The target is 2,4-dihydroxyhept-2-ene-1,7-dioic acid aldolase from Alphaproteobacteria, in a chain that may be just one domain of it. The binder is a nanobody, a single antibody domain that holds its target mainly with three loops, CDR1, CDR2 and CDR3. Structures and binding outcomes here are all computational estimates read from modelled interfaces; nothing has been measured. Both chains are numbered straight along the sequences shown.

Target sequence: MSQTTAIVATKNASRYLQQLCKHFAHKVEVEFTRAEGTVTLPFGTCRLSADPEHLSMSGASEADNLPRLERFLENHLARFAFRENPTIEWQRSI

Starting binder sequence: DVQLVESGGGLVQPGGSLRLSCAASESIAGVLFMAWYRQGPGEQRELVAVILRSGTTHYADSVKGRFTISRDNAKNMVYLLMSNLRPEDTAVYYCNRVGYPPWGQGTQVTVSS

Modelled complex:
């Protein structure tokens, strides 16, 4: 299993976390609170955490699926973050 | 902050094509949304096209099928390929990070018979 993480500076972290998790709840296995979330996908797992200044997004999958997992999280965050337009950088670990 | 310089505008006949370029002074690789906007005479600036960091694109209805936005994150460039241009496309075109001031000078596109 390989891992990737992005820490996004935002004052909207809890809102984004909840919006993301609510969006997926009808499609895949999701559990979340205002501060923590887990999304289980066929190709990997995602973990979200929020504090007042940061949204942490991490994913674990087979190495070949990491780019897919990153795009999944990134594109779905985009649905809610258009106006803020945060910067995203993924850090992979092998 | 990031400075963006638009170029590639000009005078073109209806049905013609232009390719606009936008050079960023700093890395745009992490910027989630880059966009082209335009402002016609006496009009408010309007969003024309958006491209996500991932390459996913969205377009205003008025330009769908005629305009193509692209970005090259390694070169810090954003492009707008405009085809089948119409007089109503006449505007100053701006490239920007969505939601961020300030605006650059823009590049004038004039479509006239």
């Amino acid at each position: 299993m390989s891992q990737t993480t992005a820490i996004v500076a935002t004052k909207n972290a809890s809102r984004y976390l909840q919006q993301l998790c609510k969006h997926f709840a009808h499609k895949v296995e999701v559990e979340f609170t205002r501060a923590e979330g887990t999304v289980t996908l066929p190709f990997g797992t995602c973990r979200l955490s929020a504090d007042p200044e940061h949204l942490s997004m991490s994913g674990a999958s087979e190495a070949d699926n990491l780019p897919r997992l990153e795009r999944f999280l990134e594109n779905h965050l985009a649905r809610f973050a258009f106006r803020e337009n945060p910067t995203i950088e993924w850090q992979r670990s092998i | 902050d990031v400075q963006l310089v638009e170029s590639g505008g000009g005078l073109v006949q209806p049905g013609g094509s232009l390719r606009l370029s936008c050079a960023a002074s700093e890395s745009i690789a992490g910027v989630l949304f880059m966009a082209w906007y335009r402002q016609g005479p006496g009009e408010q600036r309007e969003l024309v096209a958006v491209i996500l960091r991932s390459g996913t694109t969205h377009y205003a209805d008025s330009v769908k099928g005629r305009f193509t936005i692209s970005r090259d994150n390694a070169k810090n460039m954003v492009y707008l390929l405009m085809s089948n241009l119409r007089p109503e496309d006449t505007a100053v075109y701006y490239c920007n990070r969505v939601g961020y001031p300030p605006w650059g000078q823009g590049t004038q596109v004039t479509v006239s018979s």

The starting design sits against a helical stretch of the target around Glu74 to Ala78 and the loop after it, from Ala81 to Trp90. In CDR1, the binder's Leu32 nestles among the target's Glu74, Ala78, Pro86 and Ile88, while Phe33 lies against Ala78, Phe82 and Asn85. The backbones of Gly30, Leu32 and Phe33 hydrogen-bond to Ile88, Pro86 and Asn85. In CDR2, Val50 meets Phe82, Leu52 meets Ala78, Arg53 forms a salt bridge with Glu74, and Ser54 hydrogen-bonds to Asn75. In CDR3, Val98 rests on Phe82 and Asn85, with a backbone hydrogen bond to Asn85.

The first step combines p.Ser54Thr in CDR2 with p.Gly99Asn and p.Pro101Gly in CDR3. Ser54 hydrogen-bonds to the target's Asn75, Gly99 only grazes Arg83, and Pro101 has no lasting contact. Under these three mutations, the interface with the target is predicted to become stronger, and the triple mutant becomes the incumbent. Thr54 keeps the hydrogen bond and adds contact with Glu74 and Asn75; the Asn99 side chain now hydrogen-bonds to the backbone of Phe82 and Arg83; Gly101 still touches nothing steadily. The added polar side chain at 99 probably helps, though the three changes are not separated.

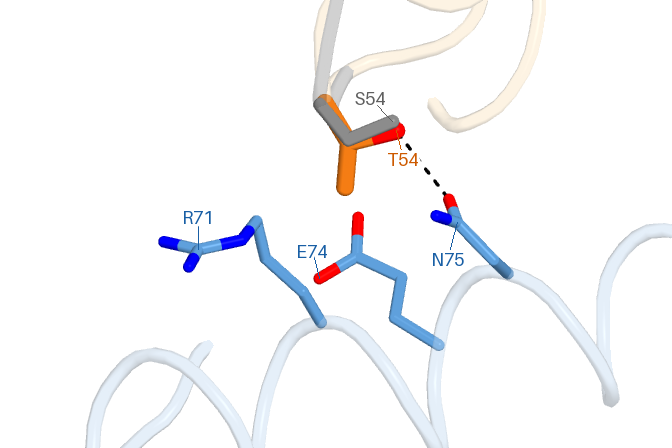
p.Ser54Thr beside the target's Arg71, Glu74 and Asn75, with the old side chain in gray, the new one in orange and the target's residues in blue. In every panel, a dashed line is a polar contact in that particular model; the text goes by what most predictions agree on, which may be fewer bonds.

The next step pairs p.Arg53Phe with p.Asn99Arg. Arg53 bridges to the target's Glu74 and also touches Ile88, while Asn99 holds the backbone of Phe82 and Arg83. The double mutant is predicted to lose a great deal of affinity, so the incumbent stays. The model no longer settles on a trustworthy arrangement, leaving no new contacts to read. Plausibly, the pair gives up a charge attraction at Glu74 and sets a positive charge near the target's own Arg83.

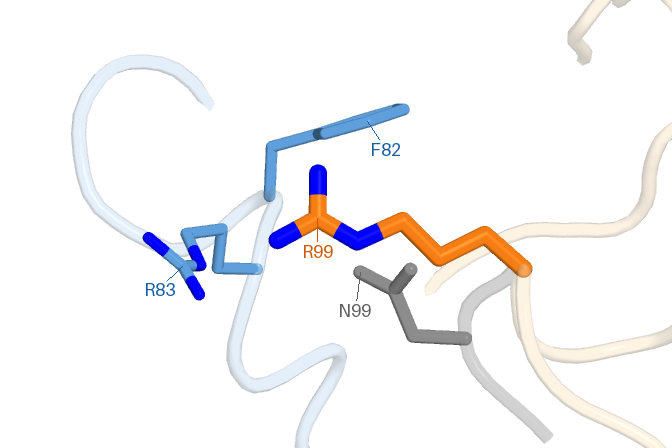
p.Asn99Arg near the target's Phe82 and Arg83, laid onto the earlier design's pose.

Now p.Leu32Arg comes with p.Asn99Val. Leu32 sits against Glu74, Ala78 and Pro86, and its backbone pairs with that of Pro86; Asn99 makes the side-chain hydrogen bonds just described. The predicted binding outlook for this pair is likely negative, and strongly so; the incumbent is kept. Again the predicted complex is too uncertain for its contacts to be read. A likely reason is mismatched polarity: a charge enters a largely greasy site, and a greasy side chain replaces a hydrogen-bonding one.

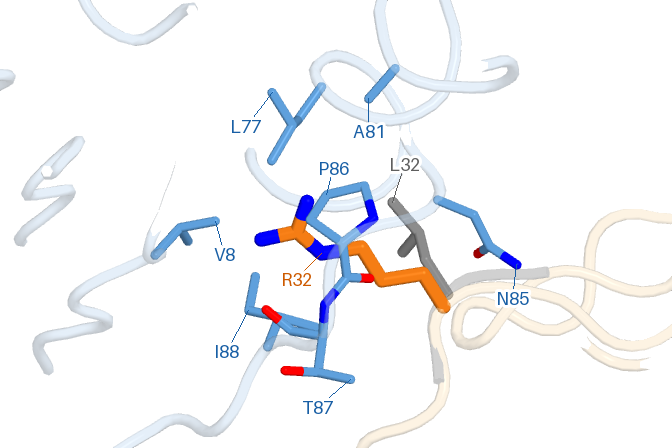
p.Leu32Arg near the target's Val8, Leu77, Ala81, Asn85, Pro86, Thr87 and Ile88, laid onto the earlier design's pose.

A single mutation follows at the same CDR1 position, p.Leu32Tyr, replacing the leucine that lies on Glu74, Ala78 and Pro86. Set against the incumbent, the variant's predicted affinity comes out far behind, and the incumbent stands. No dependable placement emerges for Tyr32. Since nothing else changes, the predicted loss belongs to this residue, perhaps because a tyrosine is too bulky for the space leucine fills.

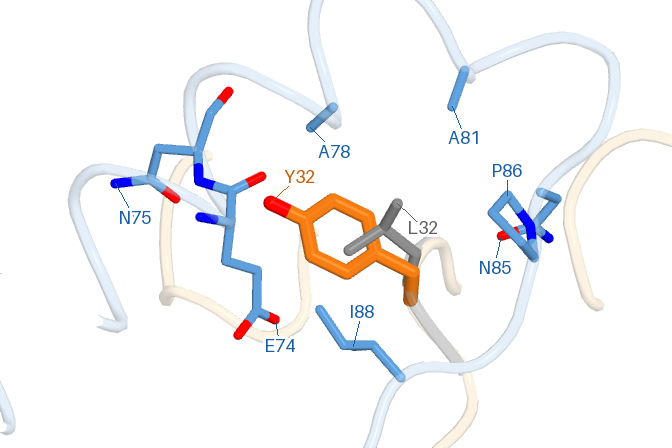
p.Leu32Tyr near the target's Glu74, Asn75, Ala78, Ala81, Asn85, Pro86 and Ile88, laid onto the earlier design's pose.

The following step changes three CDR1 neighbors at once: p.Gly30Asn, p.Leu32Tyr and p.Phe33Trp. Gly30 pairs backbone to backbone with Ile88, Leu32 fills its greasy site, and Phe33 covers Ala78, Phe82 and Asn85. What happens to predicted binding is that it goes down sharply, so the triple mutant is dropped. The model gives no reliable contacts for the new residues. All three side chains grow, and crowding is a fair guess; Tyr32 alone already carries a large predicted loss, so the other two can't be judged.

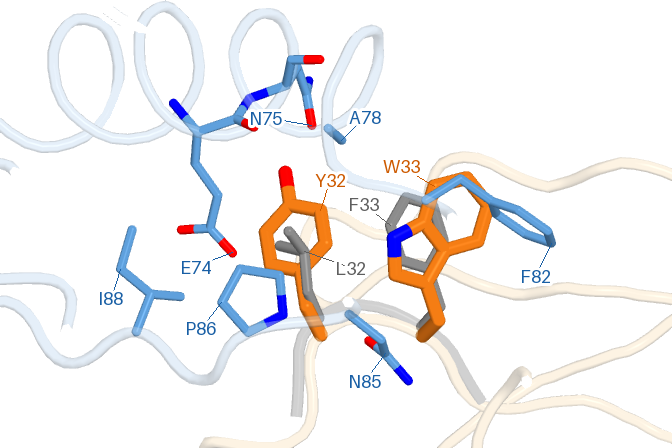
p.Leu32Tyr and p.Phe33Trp near the target's Glu74, Asn75, Ala78, Phe82, Asn85, Pro86 and Ile88, laid onto the earlier design's pose.

In CDR3, p.Val98Tyr replaces a small greasy residue that rests on the target's Phe82 while its backbone hydrogen-bonds to Asn85. Relative to the incumbent, the variant is predicted to bind much more weakly, and it goes no further. Where Tyr98 would sit can't be said with confidence. Size is the simplest explanation: a large aromatic ring may not fit where valine does.

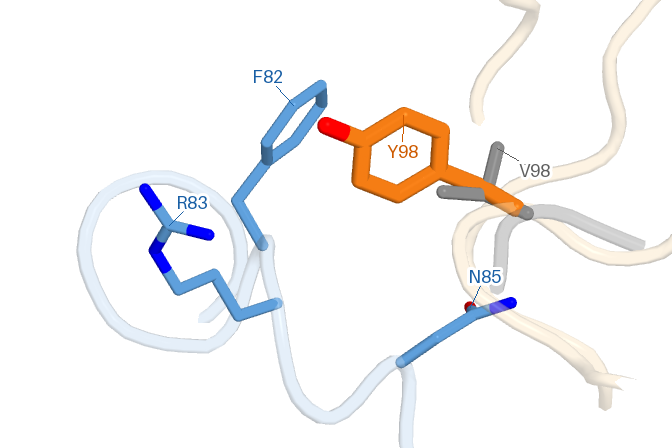
p.Val98Tyr near the target's Phe82, Arg83 and Asn85.

Position 32 returns with p.Leu32Met, starting from the same contacts with Glu74, Ala78 and Pro86. Under this mutation, the interface with the target is predicted to become stronger, and the methionine variant is the new incumbent. Met32 reaches Leu77, Ala78, Pro86 and Ile88 and keeps the backbone pairing with Pro86, while the neighboring Phe33 gains contact with Ala81. Asn99 loses its packing on Arg83 but not its hydrogen bonds. Methionine is greasy and flexible, which likely lets it follow this surface more closely.

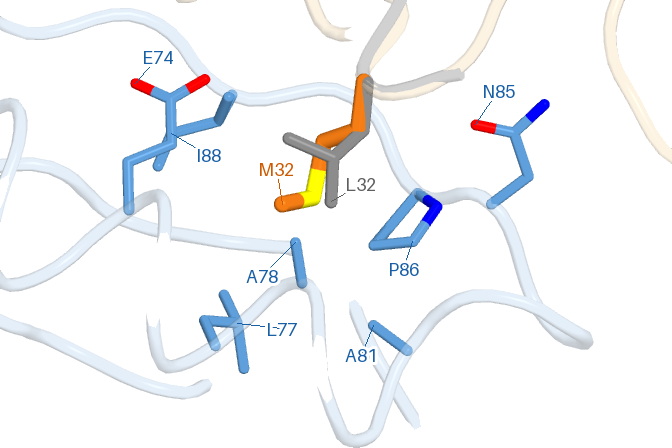
p.Leu32Met near the target's Glu74, Leu77, Ala78, Ala81, Asn85, Pro86 and Ile88.

The next pair is p.Phe33Tyr with p.Arg53Glu. Phe33 covers Ala78, Ala81, Phe82 and Asn85; Arg53 bridges to Glu74 and touches Ile88. This variant is predicted to lose affinity heavily, and the incumbent holds. No firm pose is available to show what replaces those contacts. Placing glutamate opposite the target's Glu74 turns attraction into likely repulsion, though the tyrosine's share is unknown.

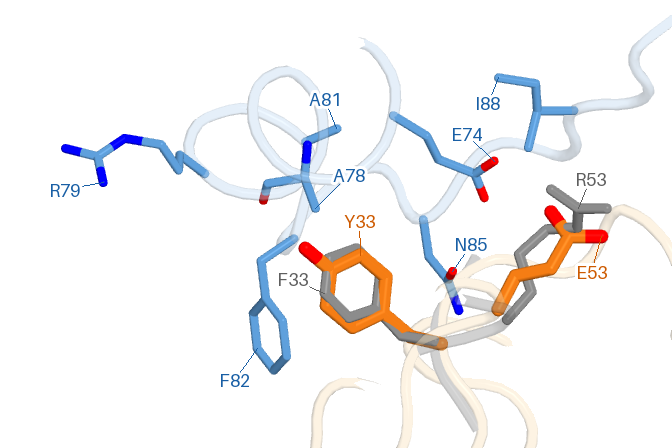
p.Phe33Tyr and p.Arg53Glu near the target's Glu74, Ala78, Arg79, Ala81, Phe82, Asn85 and Ile88, laid onto the earlier design's pose.

Three mutations follow: p.Gly30Leu, p.Phe33Met and p.Val98Met. Gly30 contributes its backbone bond to Ile88, Phe33 its broad contact from Ala78 to Asn85, and Val98 its packing on Phe82. The predicted binding outlook is very negative, and nothing is carried forward. The modelled complex is again unsettled. The set trades away an aromatic ring and adds bulk at two small positions, a plausible cause, but the effects can't be told apart.

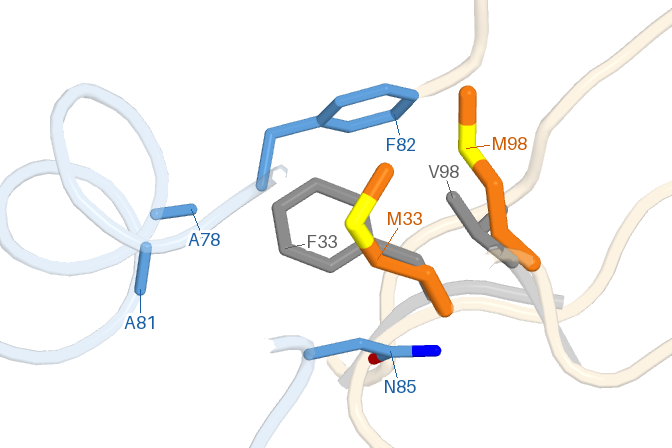
p.Phe33Met and p.Val98Met near the target's Ala78, Ala81, Phe82 and Asn85, laid onto the earlier design's pose.

Next, p.Asn99Thr stands alone. Asn99 uses its side chain to hydrogen-bond to the backbone of the target's Phe82 and Arg83. The predicted affinity of the threonine variant comes out far behind the incumbent's, which remains in place. The model offers no sure position for Thr99. Threonine is polar too, but shorter and without the amide, so it may be unable to replace both bonds.

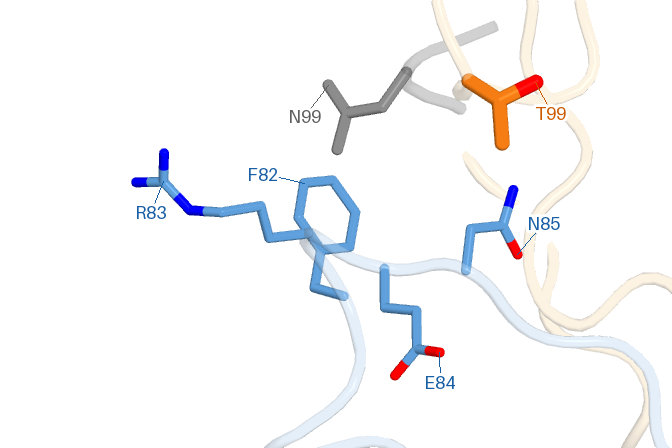
p.Asn99Thr near the target's Phe82, Arg83, Glu84 and Asn85, laid onto the earlier design's pose.

The same asparagine, with the same two backbone bonds, is then changed by p.Asn99Asp, a swap of nearly identical size. Predicted binding goes down, and by a large margin, so asparagine stays. The contacts of Asp99 can't be read reliably. With size almost unchanged, the likely culprit is the exchange of a neutral amide for a negative charge; Arg83 nearby apparently doesn't compensate in the prediction.

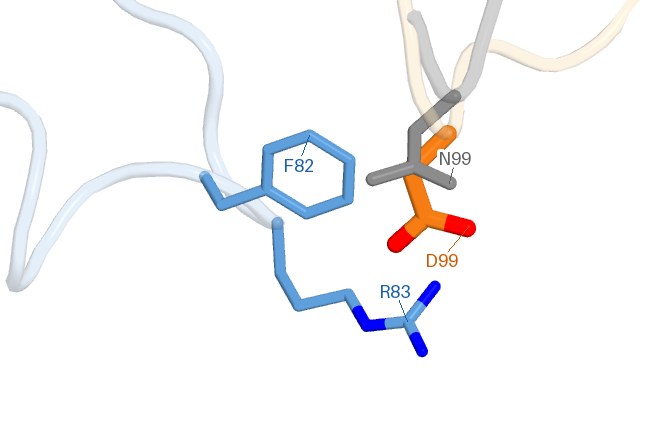
p.Asn99Asp near the target's Phe82 and Arg83.

Now p.Gly30Asp joins p.Thr56Ser. Gly30 pairs with the backbone of Ile88, while Thr56, in CDR2, only brushes Asn75. Relative to the incumbent, the pair is expected to bind far less well and is set aside. There is no clear pose from which to judge either residue. A charged side chain where glycine has none is the more conspicuous change, but the step doesn't isolate it.

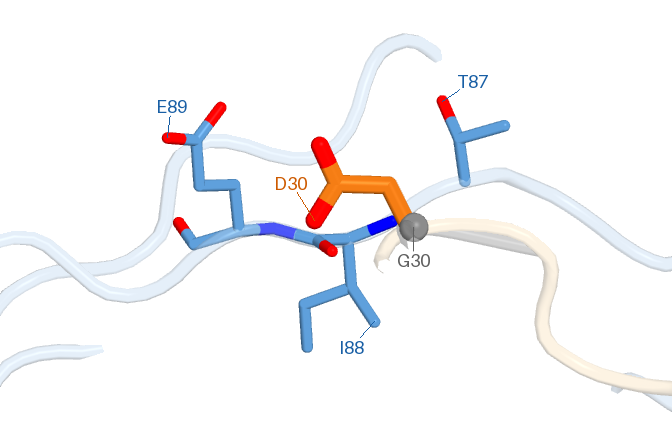
p.Gly30Asp near the target's Thr87, Ile88 and Glu89, laid onto the earlier design's pose.

The next pair is p.Val31Gln in CDR1 and p.His58Lys in CDR2. Val31 lightly touches Asn85, Pro86 and Thr87; His58 has no steady contact with the target. Under this pair, the interface is predicted to become stronger, and the double mutant takes over as incumbent. The Gln31 side chain hydrogen-bonds to both the backbone and the side chain of Asn85 and lies against it, while Lys58 still touches nothing steadily. Polar glutamine suits polar Asn85, so it is the likelier contributor, though lysine's part isn't excluded.

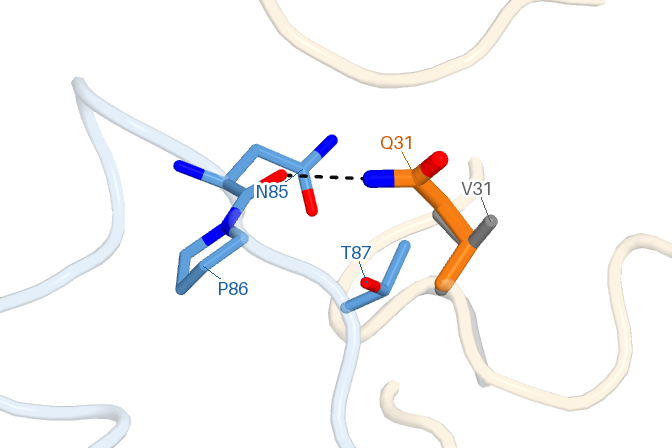
p.Val31Gln near the target's Asn85, Pro86 and Thr87.

Three mutations come next: p.Phe33Tyr, p.Arg53Lys and p.Val98His. Phe33 packs from Ala78 to Asn85, Arg53 bridges to Glu74 and touches Ile88, and Val98 rests on Phe82. This variant is predicted to lose much of its affinity, and the incumbent stays. Here the contacts are visible. Tyr33 gains a hydrogen bond to the backbone of Phe82 but leaves Ala78 and Ala81; Lys53 keeps the salt bridge but not Ile88; His98 only skims Arg83, Glu84 and Asn85. Gln31 and Asn99 each lose a side-chain bond to the target's backbone. The lost greasy contact probably outweighs the new polar ones.

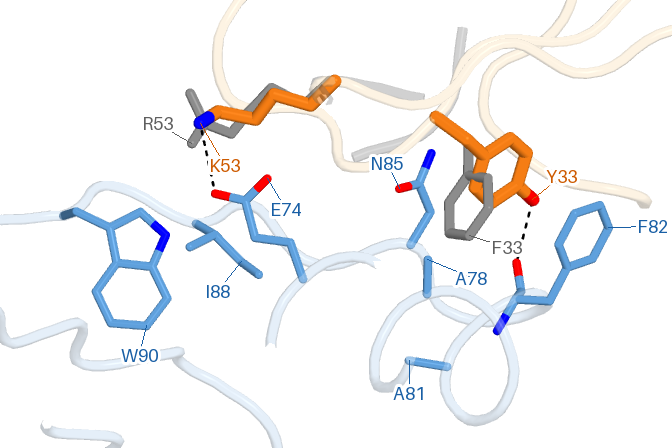
p.Phe33Tyr and p.Arg53Lys near the target's Glu74, Ala78, Ala81, Phe82, Asn85, Ile88 and Trp90.

Then p.Leu52Trp is paired with p.Asn99Asp. Leu52 lies on the target's Ala78, and Asn99 bonds to the backbone of Phe82 and Arg83 while resting on Arg83. The predicted binding outlook is strongly negative, with no change of incumbent. The new contacts remain unresolved. Asp99 alone was already predicted to be costly, so the loss says little about tryptophan at 52, although its bulk may not help.

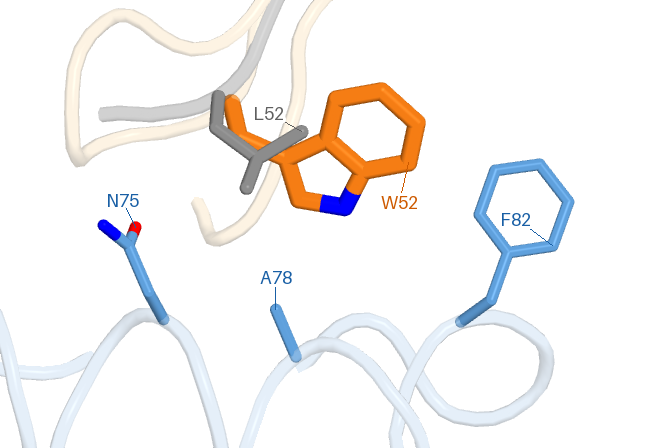
p.Leu52Trp near the target's Asn75, Ala78 and Phe82, laid onto the earlier design's pose.

In CDR3, p.Val98Gln now accompanies p.Tyr100Leu. Val98 packs on Phe82 with a backbone bond to Asn85; Tyr100 lies on Asn85 and hydrogen-bonds through its side chain to that residue's backbone. Against the incumbent, the pair's predicted affinity comes out far behind, so both original residues remain. Gln98 makes only slight contact with Phe82 and Asn85, and Leu100 still packs on Asn85 but without the hydrogen bond. Asn99 loses both its backbone bonds, and Val50 comes away from Phe82. Polarity seems misplaced at both sites: added beside a greasy ring, removed beside Asn85.

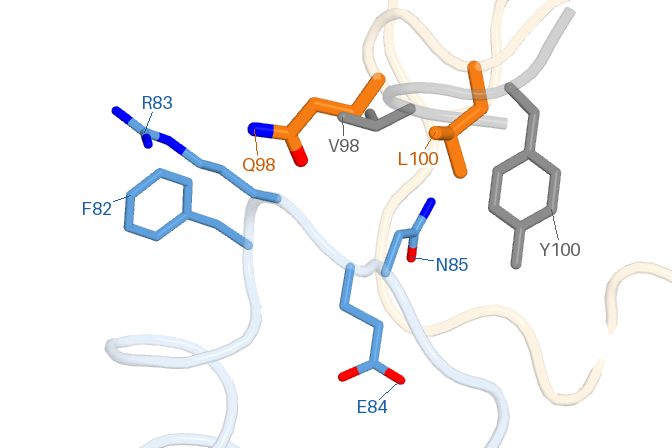
p.Val98Gln and p.Tyr100Leu near the target's Phe82, Arg83, Glu84 and Asn85.

The next step joins p.Gln31Val, p.Met32Leu and p.Tyr100Phe, the first two restoring the starting residues. Gln31 and Tyr100 both hydrogen-bond to Asn85, and Met32 spans Leu77, Ala78, Pro86 and Ile88. Predicted binding goes down a long way, and the incumbent is unchanged. Val31 and Phe100 barely meet Asn85, and Leu32 no longer reaches Leu77. Losing polar groups around Asn85 is a likely cause, but the shares of the three are unknown.

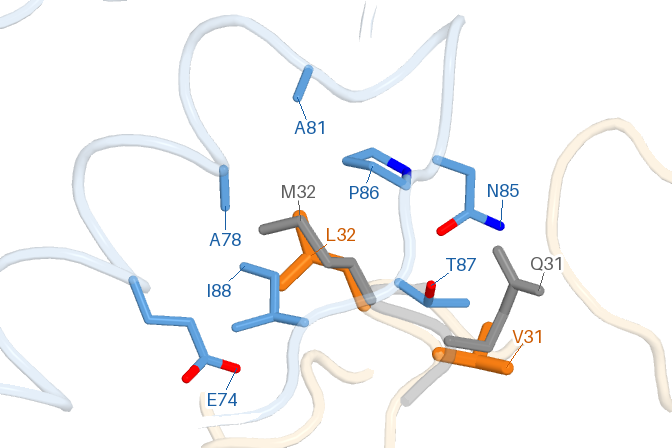
p.Gln31Val and p.Met32Leu near the target's Glu74, Ala78, Ala81, Asn85, Pro86, Thr87 and Ile88.

Position 100 is then changed by itself with p.Tyr100Trp, replacing the tyrosine that packs on Asn85 and hydrogen-bonds to its backbone. Relative to the incumbent, the variant is predicted to bind less well, a plain loss rather than a drastic one, and the incumbent remains. Trp100 still packs on Asn85 but has no hydrogen bond there. An aromatic ring alone apparently doesn't replace tyrosine's hydroxyl.

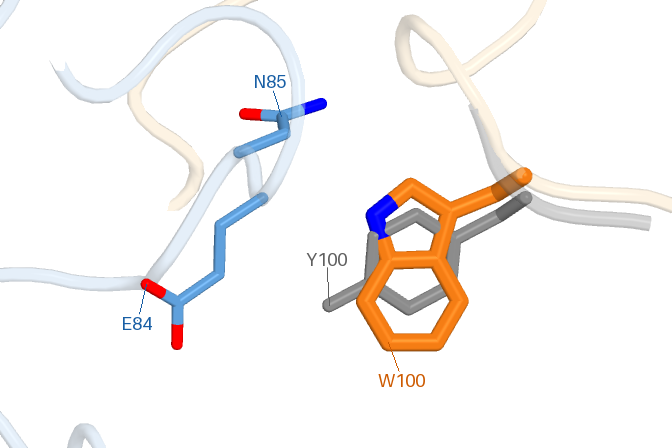
p.Tyr100Trp near the target's Glu84 and Asn85.

The overall best is therefore the design that emerged from the p.Val31Gln and p.His58Lys step, which also carries Met32, Thr54, Asn99 and Gly101. It is predicted to bind far better than the starting design, in a confidently modelled pose.

Final binder sequence: DVQLVESGGGLVQPGGSLRLSCAASESIAGQMFMAWYRQGPGEQRELVAVILRTGTTKYADSVKGRFTISRDNAKNMVYLLMSNLRPEDTAVYYCNRVNYGPWGQGTQVTVSS

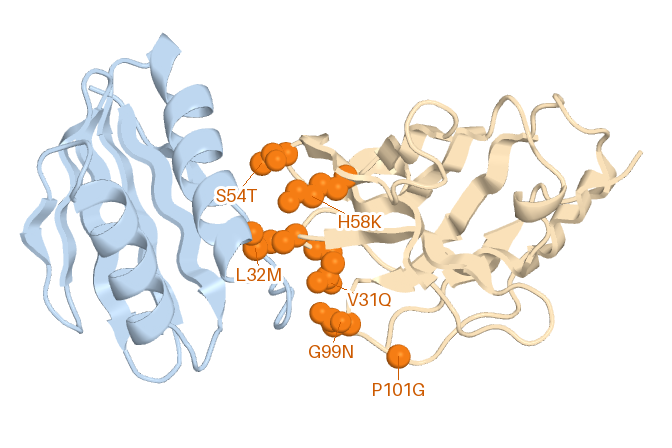
The whole final complex, with the target in pale blue, the binder in pale orange and the side chains that differ from the start as orange spheres.

Taken together, the predictions favor a binder that brings a greasy center to this target and surrounds it with well-placed polar groups. Position 32 carries much of the center: it wants a flexible, greasy side chain, with methionine ahead of leucine, and tyrosine is disfavored on its own. Valine at 98 suits the target's Phe82; tyrosine there is predicted to be costly alone, and methionine, histidine and glutamine appear only in losing combinations. Phenylalanine at 33 is best left in place, though no replacement was tested by itself. Leucine at 52 and glycine at 30 also look worth keeping, with the same doubt.

Around that center, asparagine at 99 is the most exacting: threonine and aspartate each fail alone in the predictions, and arginine and valine fail in company. Tyrosine at 100 should keep both its ring and its hydroxyl, since tryptophan alone is predicted to cost affinity. Glutamine at 31 probably helps by engaging Asn85, and threonine at 54 keeps the bond to Asn75, but both arrived alongside other mutations. At 53, a positive charge facing Glu74 makes sense; arginine is the safest choice, because lysine keeps the salt bridge but was tried only in a losing set. What the predictions advise against, then, is bulk at 32 and 98, charge in the greasy center, negative charge at 53 or 99, and any swap that gives up the hydrogen bonds to the loop from Phe82 to Asn85.